The target was a DUF1428 domain-containing protein from Alphaproteobacteria. Its site was a stretch of helices and loops leading into a strand, with a polar patch alongside several methionines.

Target sequence: MSYVNDSVTPVPSDARDAYVASAKQAWALLAEYGALEISENWGDKVPSGQHTDFLRAVDLRDDETIVFSWVRWPDRDTAERCEAAMQNDHRFGALPMPFDGTRMIYGGFTNLFTARADDTPPR

Starting binder, an 89-residue minibinder: GREELRKLAEELRELVDSKDLPLMVRIDFKQMALFAELLVEAKEAGDEEEAAEFFDLFLMIADKGKDYPDKDLRKARRRMRRAAKKVQG

Co-folded model of the target and the binder:
Amino acid sequence: MSYVNDSVTPVPSDARDAYVASAKQAWALLAEYGALEISENWGDKVPSGQHTDFLRAVDLRDDETIVFSWVRWPDRDTAERCEAAMQNDHRFGALPMPFDGTRMIYGGFTNLFTARADDTPPR
Amino acid sequence: GREELRKLAEELRELVDSKDLPLMVRIDFKQMALFAELLVEAKEAGDEEEAAEFFDLFLMIADKGKDYPDKDLRKARRRMRRAAKKVQG
């Protein structure tokens, strides 16, 4: 059963390139630990809501942009080994973090269903 | 010196483990403890180049954590920062 780590991050709007560069460096380490996919998504139209929304979830400031992200793992155990490594492998601590990590929200999710419009191409 | 910093790093790990922290905060403080221990090990080995590298990484993380709202973590950070500076010279 695949496993996904999702995050919402308040990133300074002028730090997009630094964020992407950092995410690419992080990907090399995540892939080493067995990650299957990373997706980093820069906020465009992120509306406010009546009860809550992405903006309030991370206490977004006027000069910040929402980044919605996921990392896909083959299973929960692989994701958990990497999470432990993030605390013990200094290469993760050496990664630039061009955002306030204390306002980032993050979780682990068991994949219930995935569908893709594309099948294996007939080649 | 070195023994004090080692003891503070262990205490920081225990403090972090006792709290329900956001993942990124937990990672940062665990890395702070790790870099402090690596600094001590490099100094004990006489490897001043490696010690300087771990000290710089330690400071990067410690300075990021100076404004974290949890007062116990801020105090632990300040104590470790002071001790790490003494170890590096």
């Amino acid at each position: 059963m695949s496993y996904v780590n999702d995050s919402v991050t308040p990133v300074p709007s002028d730090a997009r390139d630094a964020y992407v560069a950092s995410a690419k460096q992080a990907w090399a380490l995540l892939a080493e630990y067995g990650a299957l996919e990373i997706s980093e998504n820069w906020g465009d139209k992120v509306p406010s809501g009546q009860h809550t929304d992405f903006l309030r979830a991370v206490d977004l400031r006027d000069d910040e942009t929402i980044v919605f992200s996921w990392v896909r793992w083959p299973d929960r155990d692989t994701a958990e080994r990497c999470e432990a490594a993030m605390q013990n492998d200094h290469r993760f601590g050496a990664l630039p973090m061009p955002f306030d990590g204390t306002r980032m929200i993050y979780g682990g999710f068991t994949n219930l269903f995935t569908a893709r419009a594309d099948d294996t191409p007939p080649r | 010196g070195r023994e004090e910093l080692r003891k503070l790093a262990e205490e920081l790990r225990e403090l972090v483990d006792s709290k329900d922290l956001p993942l990124m905060v937990r990672i940062d403080f665990k890395q702070m403890a790790l870099f402090a221990e690596l600094l001590v090990e490099a100094k004990e080995a006489g490897d001043e180049e490696e010690a300087a590298e771990f000290f710089d990484l330690f400071l990067m993380i410690a300075d990021k954590g100076k404004d974290y709202p949890d007062k116990d973590l801020r105090k632990a950070r300040r104590r470790m920062r002071r001790a790490a500076k003494k170890v590096q010279g």

The structures and binding effects here were all computed, so please don't read them as experimental results.

The binder's second helix supplied most of the starting interface, lying along target residues between E83 and Y106, with help from helix 3 and the loop after it. Each step made a few substitutions in the parent, meaning the best design so far, and was compared with it.

Predicted binding after Q31G/L38I was much weaker. In the parent's helix 2, Q31 hydrogen-bonded to the target backbone at M86 and D89 and rested against G93, while binder L38 lay on target H90. The variant could not be placed reliably. Glycine has no side chain to make those bonds and tends to destabilize helices, a plausible cause, though L38I may have contributed.

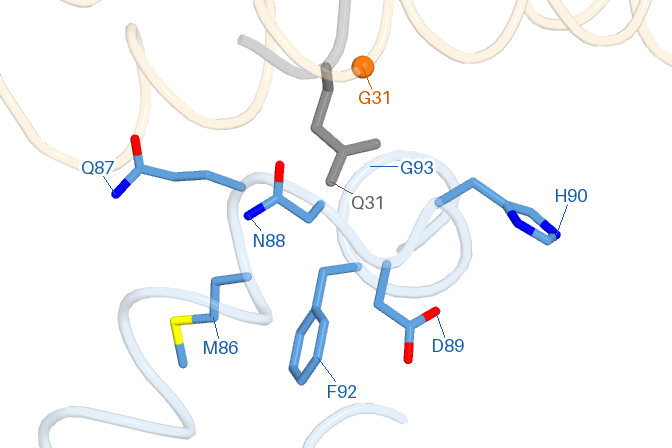
Binder Q31G beside target M86, D89 and G93, with the old side chain in gray, the new residue in orange and the target in blue. Here and below, any dashes link polar atoms that lie close in one sampled model; the text goes by what most predictions agree on, which may be fewer bonds.

Under L23W/L57M/I61S, modelled binding to the target was far worse. Binder L23, on helix 2, had packed against target E83 and Y106. On helix 3, L57 had met target A94 and I61 had grazed target G93. No trustworthy pose emerged, so crowding by tryptophan and a loss of hydrophobic packing with serine are only guesses.

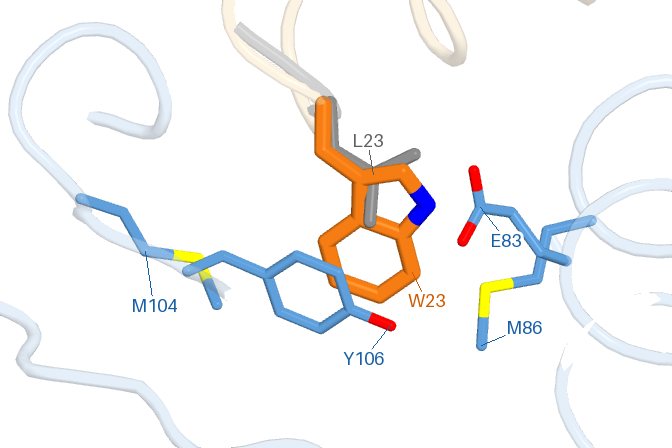
Binder L23W, overlaid on the parent's pose, near target E83, M86, M104 and Y106.

Let's talk about I61K/R79K. It badly hurt predicted binding and left the binder's placement uncertain. Binder I61 had only brushed target G93, and R79 on helix 4 had no consistent contact, so the interface explains little. Perhaps a charge at position 61 disturbed the packing between the binder's own helices.

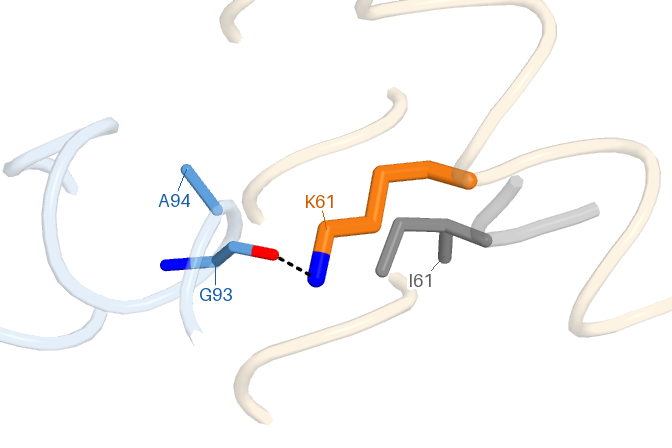
Binder I61K near target G93 and A94.

Computed affinity after L23N/I27Y/L57R stood far below the parent's, with no dependable pose. All three original side chains were aliphatic: L23 against target E83 and Y106, I27 against target M86, and L57 against target A94. An amide, a bulky phenol and a charged group may have been poor partners for those carbon surfaces.

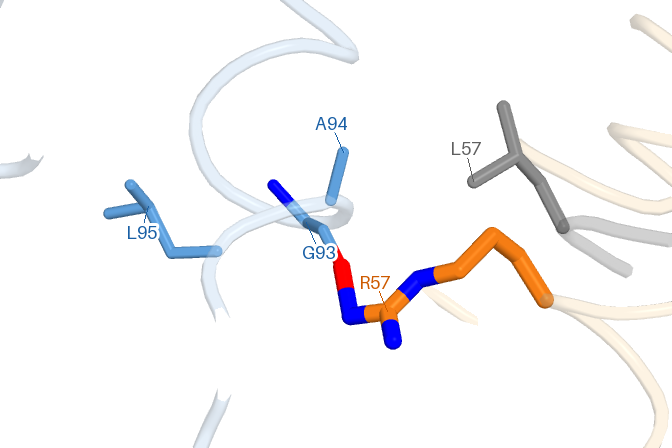
Binder L57R near target G93, A94 and L95.

L23I/M24Q/D28K was likely a major setback, going by the prediction. Binder M24 had nestled among target M97, G101 and M104, while D28, a turn along helix 2, just reached target M97. The new contacts could not be established. Glutamine probably suited that methionine-rich patch less well, although the altered branching at 23 and reversed charge at 28 could also have mattered.

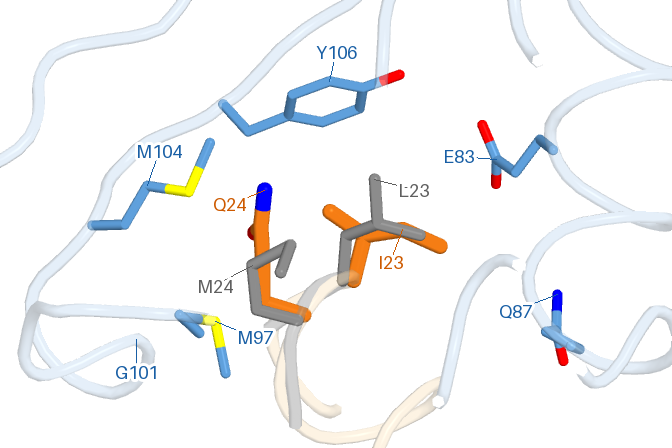
Binder M24Q and L23I, overlaid on the parent's pose, near target E83, M97, M104 and Y106.

Predicted binding after D28I/L38K/K64Y was much stronger. Binder D28 and helix 3's K64 had only skimmed target M97. Now I28 and Y64 both packed against it, and Y64 also hydrogen-bonded to its backbone. Binder K38 kept the contact with target H90, which binder F54 now reached too. Surrounding a methionine with nonpolar surface in place of charges is an appealing explanation, though no substitution was tested alone. This design became the parent.

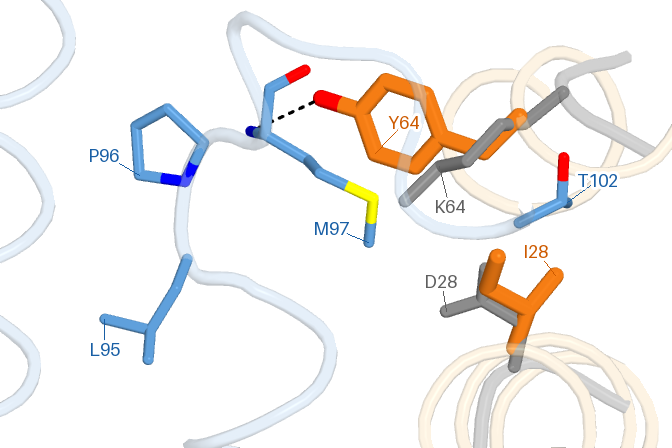
Binder K64Y and D28I near target L95, P96, M97 and T102.

Under F54L/Y64F/Y68L, computed binding was worse. Binder F64 still lay against target M97 but, lacking a hydroxyl, lost the backbone hydrogen bond. The smaller L54 no longer held contact with target H90, while L68 in the binder's loop stayed on target T102. Either lost interaction could have contributed.

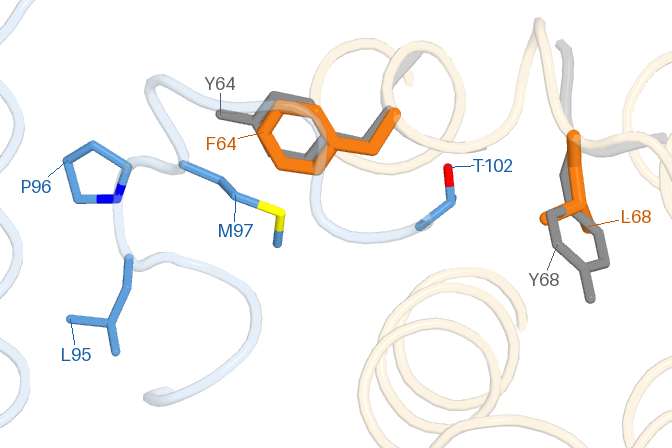
Binder Y64F and Y68L near target M97 and T102.

Now consider K30R/Q31L/Y64K. It hurt modelled binding severely, and no reliable complex emerged. Arginine kept the charge of binder K30, which had leaned on target Q87. Leucine, however, could not reproduce Q31's hydrogen bonds to the target backbone, and lysine at 64 removed the ring beside target M97. Those two look the likelier causes.

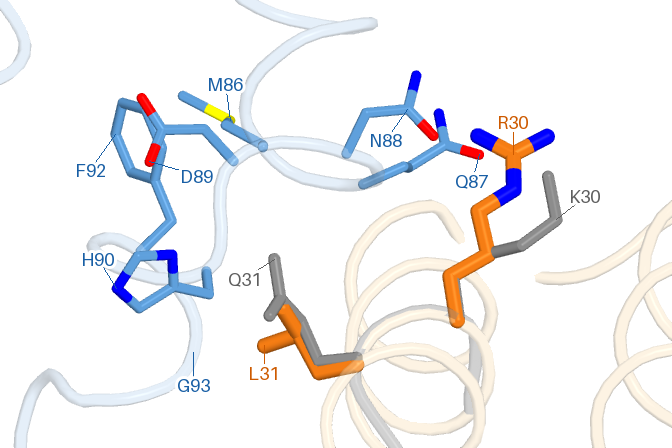
Binder Q31L and K30R, overlaid on the parent's pose, near target M86, Q87 and D89.

Expected affinity after L23I/I28V/L57A stood far below that of the parent. The binder shifted: I23 left target E83 for M86 and Q87 and made a backbone hydrogen bond with Y106, V28 reached target G101 and T102 as well as M97, and A57 lost target A94. Binder M24 and Y64 picked up target F99, but I27 came off target M86, K30 came off target Q87, and Q31 traded its bond to target M86 for one to G93. The new contacts apparently did not make up for the original fit.

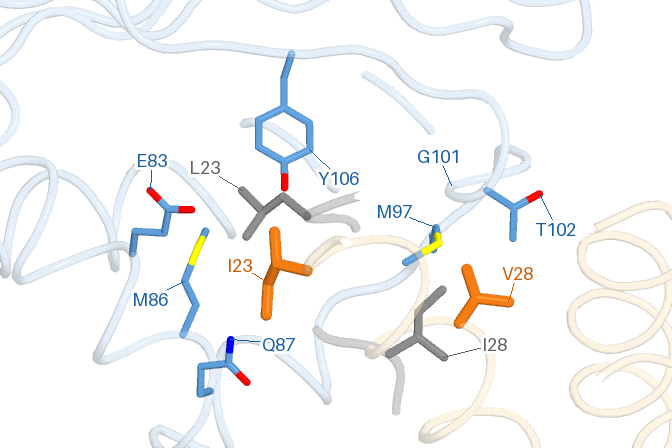
Binder L23I and I28V near target M86, Q87, M97 and Y106.

F35E/K38Y was predicted to be a large setback. Binder F35, on helix 2, had covered target H90 and G93, with K38 also against H90. The variant had no well-defined pose. A flat ring suits a histidine and the exposed backbone of a glycine, and glutamate probably replaced it poorly, though the tyrosine may share the blame.

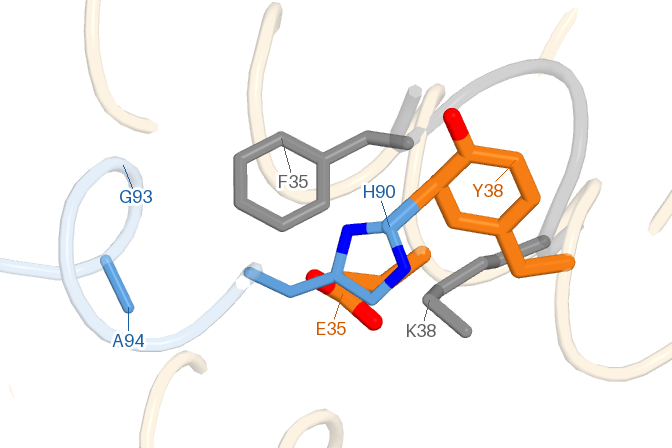
Binder F35E and K38Y near target H90, G93 and A94.

Modelled binding after L23F/M80I was much weaker. Binder F23 kept target E83 and Y106 and added M86, while position 80 on helix 4 had no lasting target contact before or after. These contacts don't account for the drop.

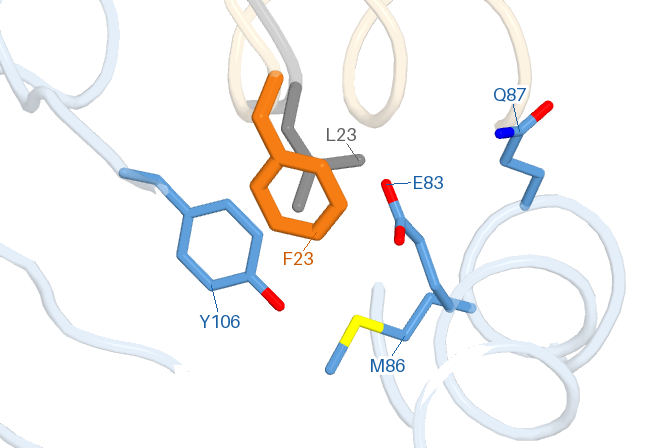
Binder L23F near target E83, M86, Q87 and Y106.

Under Q31F/Y64N, predicted binding was far worse, and the binder could not be positioned with confidence. This step replaced both side chains that hydrogen-bonded to the target backbone, Q31 at M86 and D89, and Y64 at M97. Phenylalanine cannot make such bonds, and asparagine was probably too short to stand in for tyrosine.

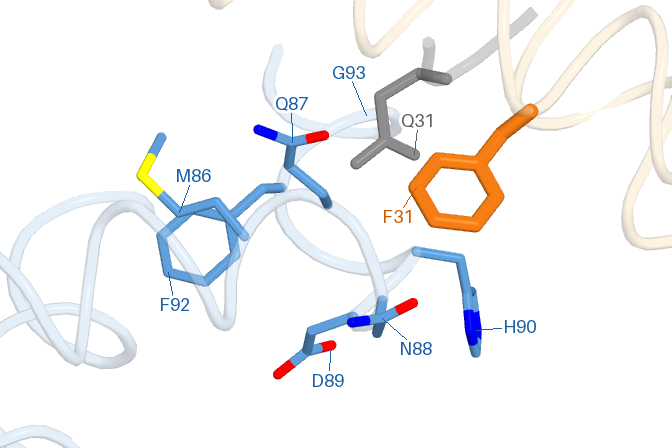
Binder Q31F near target M86, D89 and G93.

Let's look at L23F/M60K. It helped predicted binding, and both substitutions went into the new parent. Binder F23 again added target M86 to E83 and Y106. On helix 3, M60 had touched target A94, whereas K60 made no persistent contact. Since L23F had fared so differently alongside M80I, the accompanying substitution evidently mattered. Lysine may have been comfortable facing solvent, but the contacts don't settle it.

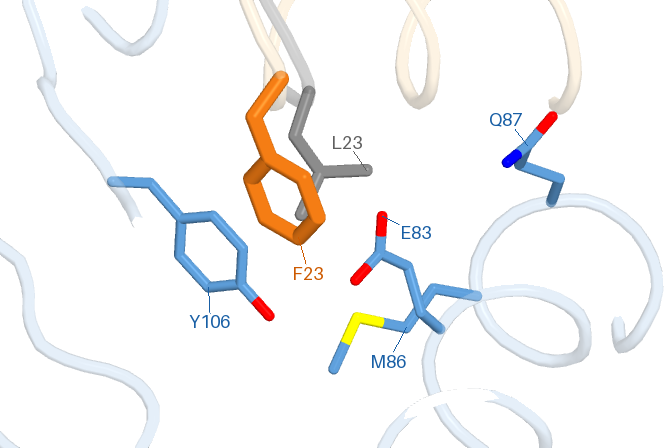
Binder L23F with target E83, M86, Q87 and Y106.

Computed affinity after M24W/V25Y stood far below the parent's. Binder W24 retained target M97, G101 and M104 and added M86 and F99, while Y25 added target G101 to valine's contact with T102. Touching more of the target did not help, possibly because two large rings fitted awkwardly where smaller side chains had sat.

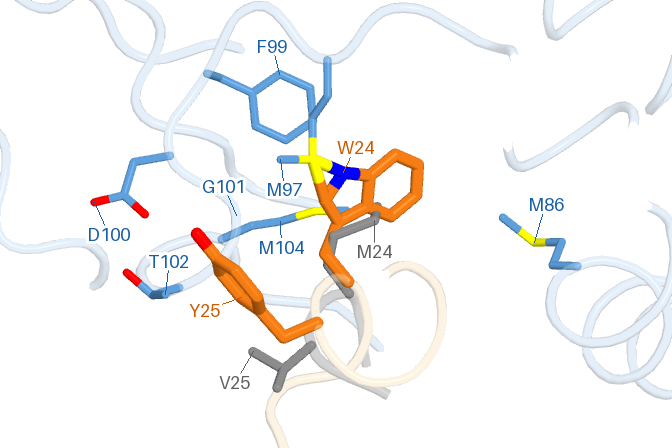
Binder M24W and V25Y near target M97, F99, G101, T102 and M104.

Q31W/L57Y was likely a setback, according to the model. Binder W31 kept the hydrogen bond to target M86, lost the one to D89, and spread over M86, Q87, F92 and G93. Binder Y57 stayed on target A94, and I61 settled onto target G93. Meanwhile F23 and I27 lost target M86 and R26 lost target Q87, suggesting that the added bulk displaced its neighbours.

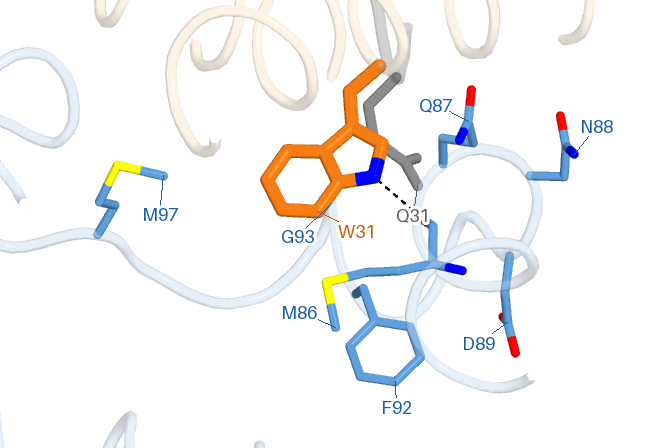
Binder Q31W near target M86, Q87, D89, F92 and G93.

Predicted binding after P22N/L34Y/Y68T was much weaker. Binder N22, in the loop before helix 2, gained a hydrogen bond to the backbone of target M104, and Y64 reached target P96. However, Y34 kept target H90 but lost N88, T68 hardly reached target T102, and F54 left target H90. Binder D67 also came close to target D100, so charge repulsion may have compounded the lost packing.

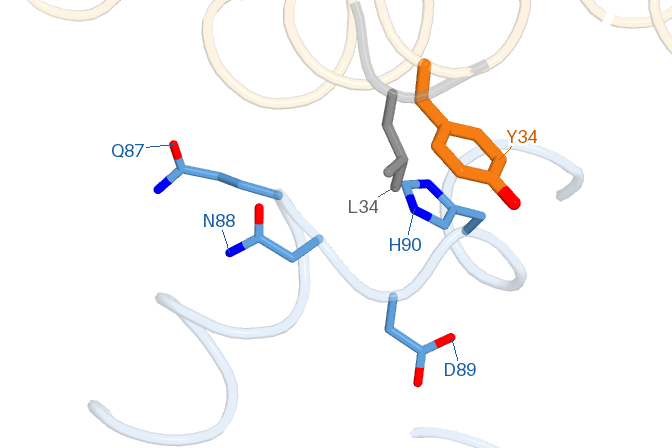
Binder L34Y near target N88 and H90.

Under F23Y/Q31R, modelled binding was far worse, with no credible pose to inspect. Tyrosine added a hydroxyl to the ring that had met target E83, M86 and Y106. Arginine can donate hydrogen bonds, but it may have been too long to engage the target backbone at M86 and D89 as glutamine had.

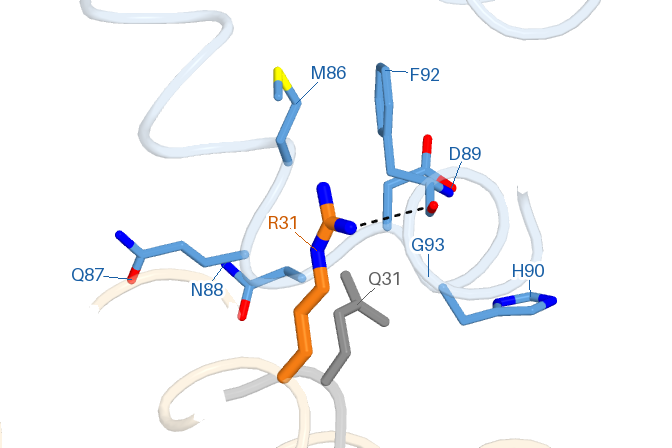
Binder Q31R near target M86, D89 and G93.

Let's turn to I27F/L34I. It hurt predicted binding. Binder F27 extended beyond target M86 to F92 and G93, while I34 kept target N88 but lost H90. Binder Q31 gained a bond to the backbone of target Q87, and K38 regained contact with target H90. The contacts give no clear explanation, though isoleucine is less favourable in a helix than leucine.

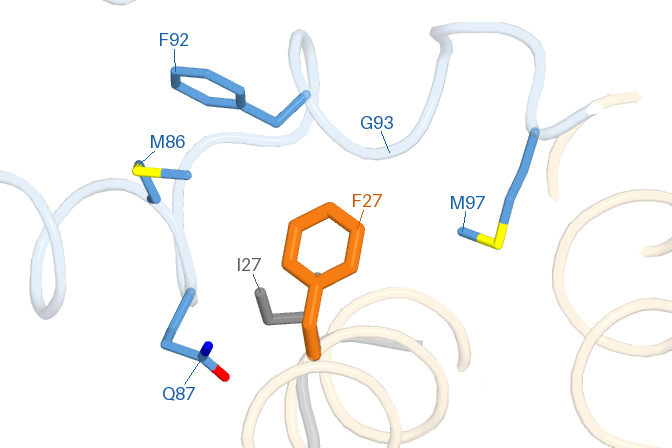
Binder I27F near target M86, F92 and G93.

The best design overall carried L23F/D28I/L38K/M60K/K64Y and was predicted to bind far better than the start.

Final sequence: GREELRKLAEELRELVDSKDLPFMVRIIFKQMALFAEKLVEAKEAGDEEEAAEFFDLFLKIADYGKDYPDKDLRKARRRMRRAAKKVQG

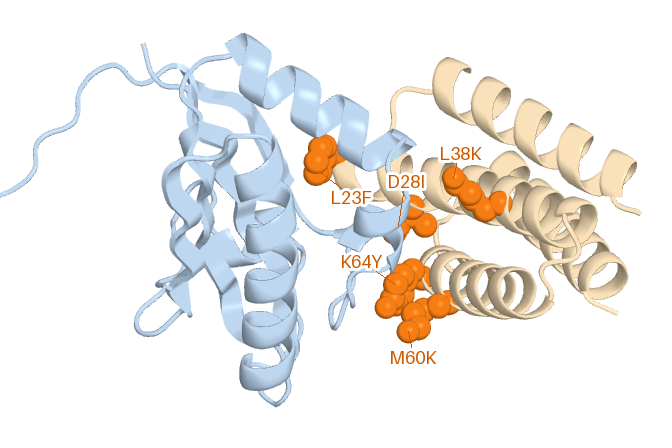
The final complex, with the target in pale blue, the binder in pale orange and the side chains changed from the start as orange spheres.

For this target, the predictions favoured hydrophobic packing around the methionines, together with hydrogen bonds to exposed backbone. Binder position 31 did best as glutamine, bonding to target M86 and D89. Every step that replaced it lost ground, although each also changed something else. Around target M97, the preferred combination was a flexible methionine at 24, isoleucine at 28 and tyrosine at 64, which offered both a ring and a hydroxyl. Target M86 was covered by binder I27 and F23, with the caveat that F23 appeared in both a gain and a large loss.

The rest of the favoured interface placed binder L34, F35 and F54 around target H90, the long polar side chains of R26 and K30 on target Q87, L57 on target A94, and V25 and Y68 on target T102. The predictions generally went against combinations that put charged or small polar residues at the hydrophobic positions, including binder I61 at the interface's edge. They also argued against larger aromatics at 24, 25, 27, 31 or 34, even when those rings touched more of the target.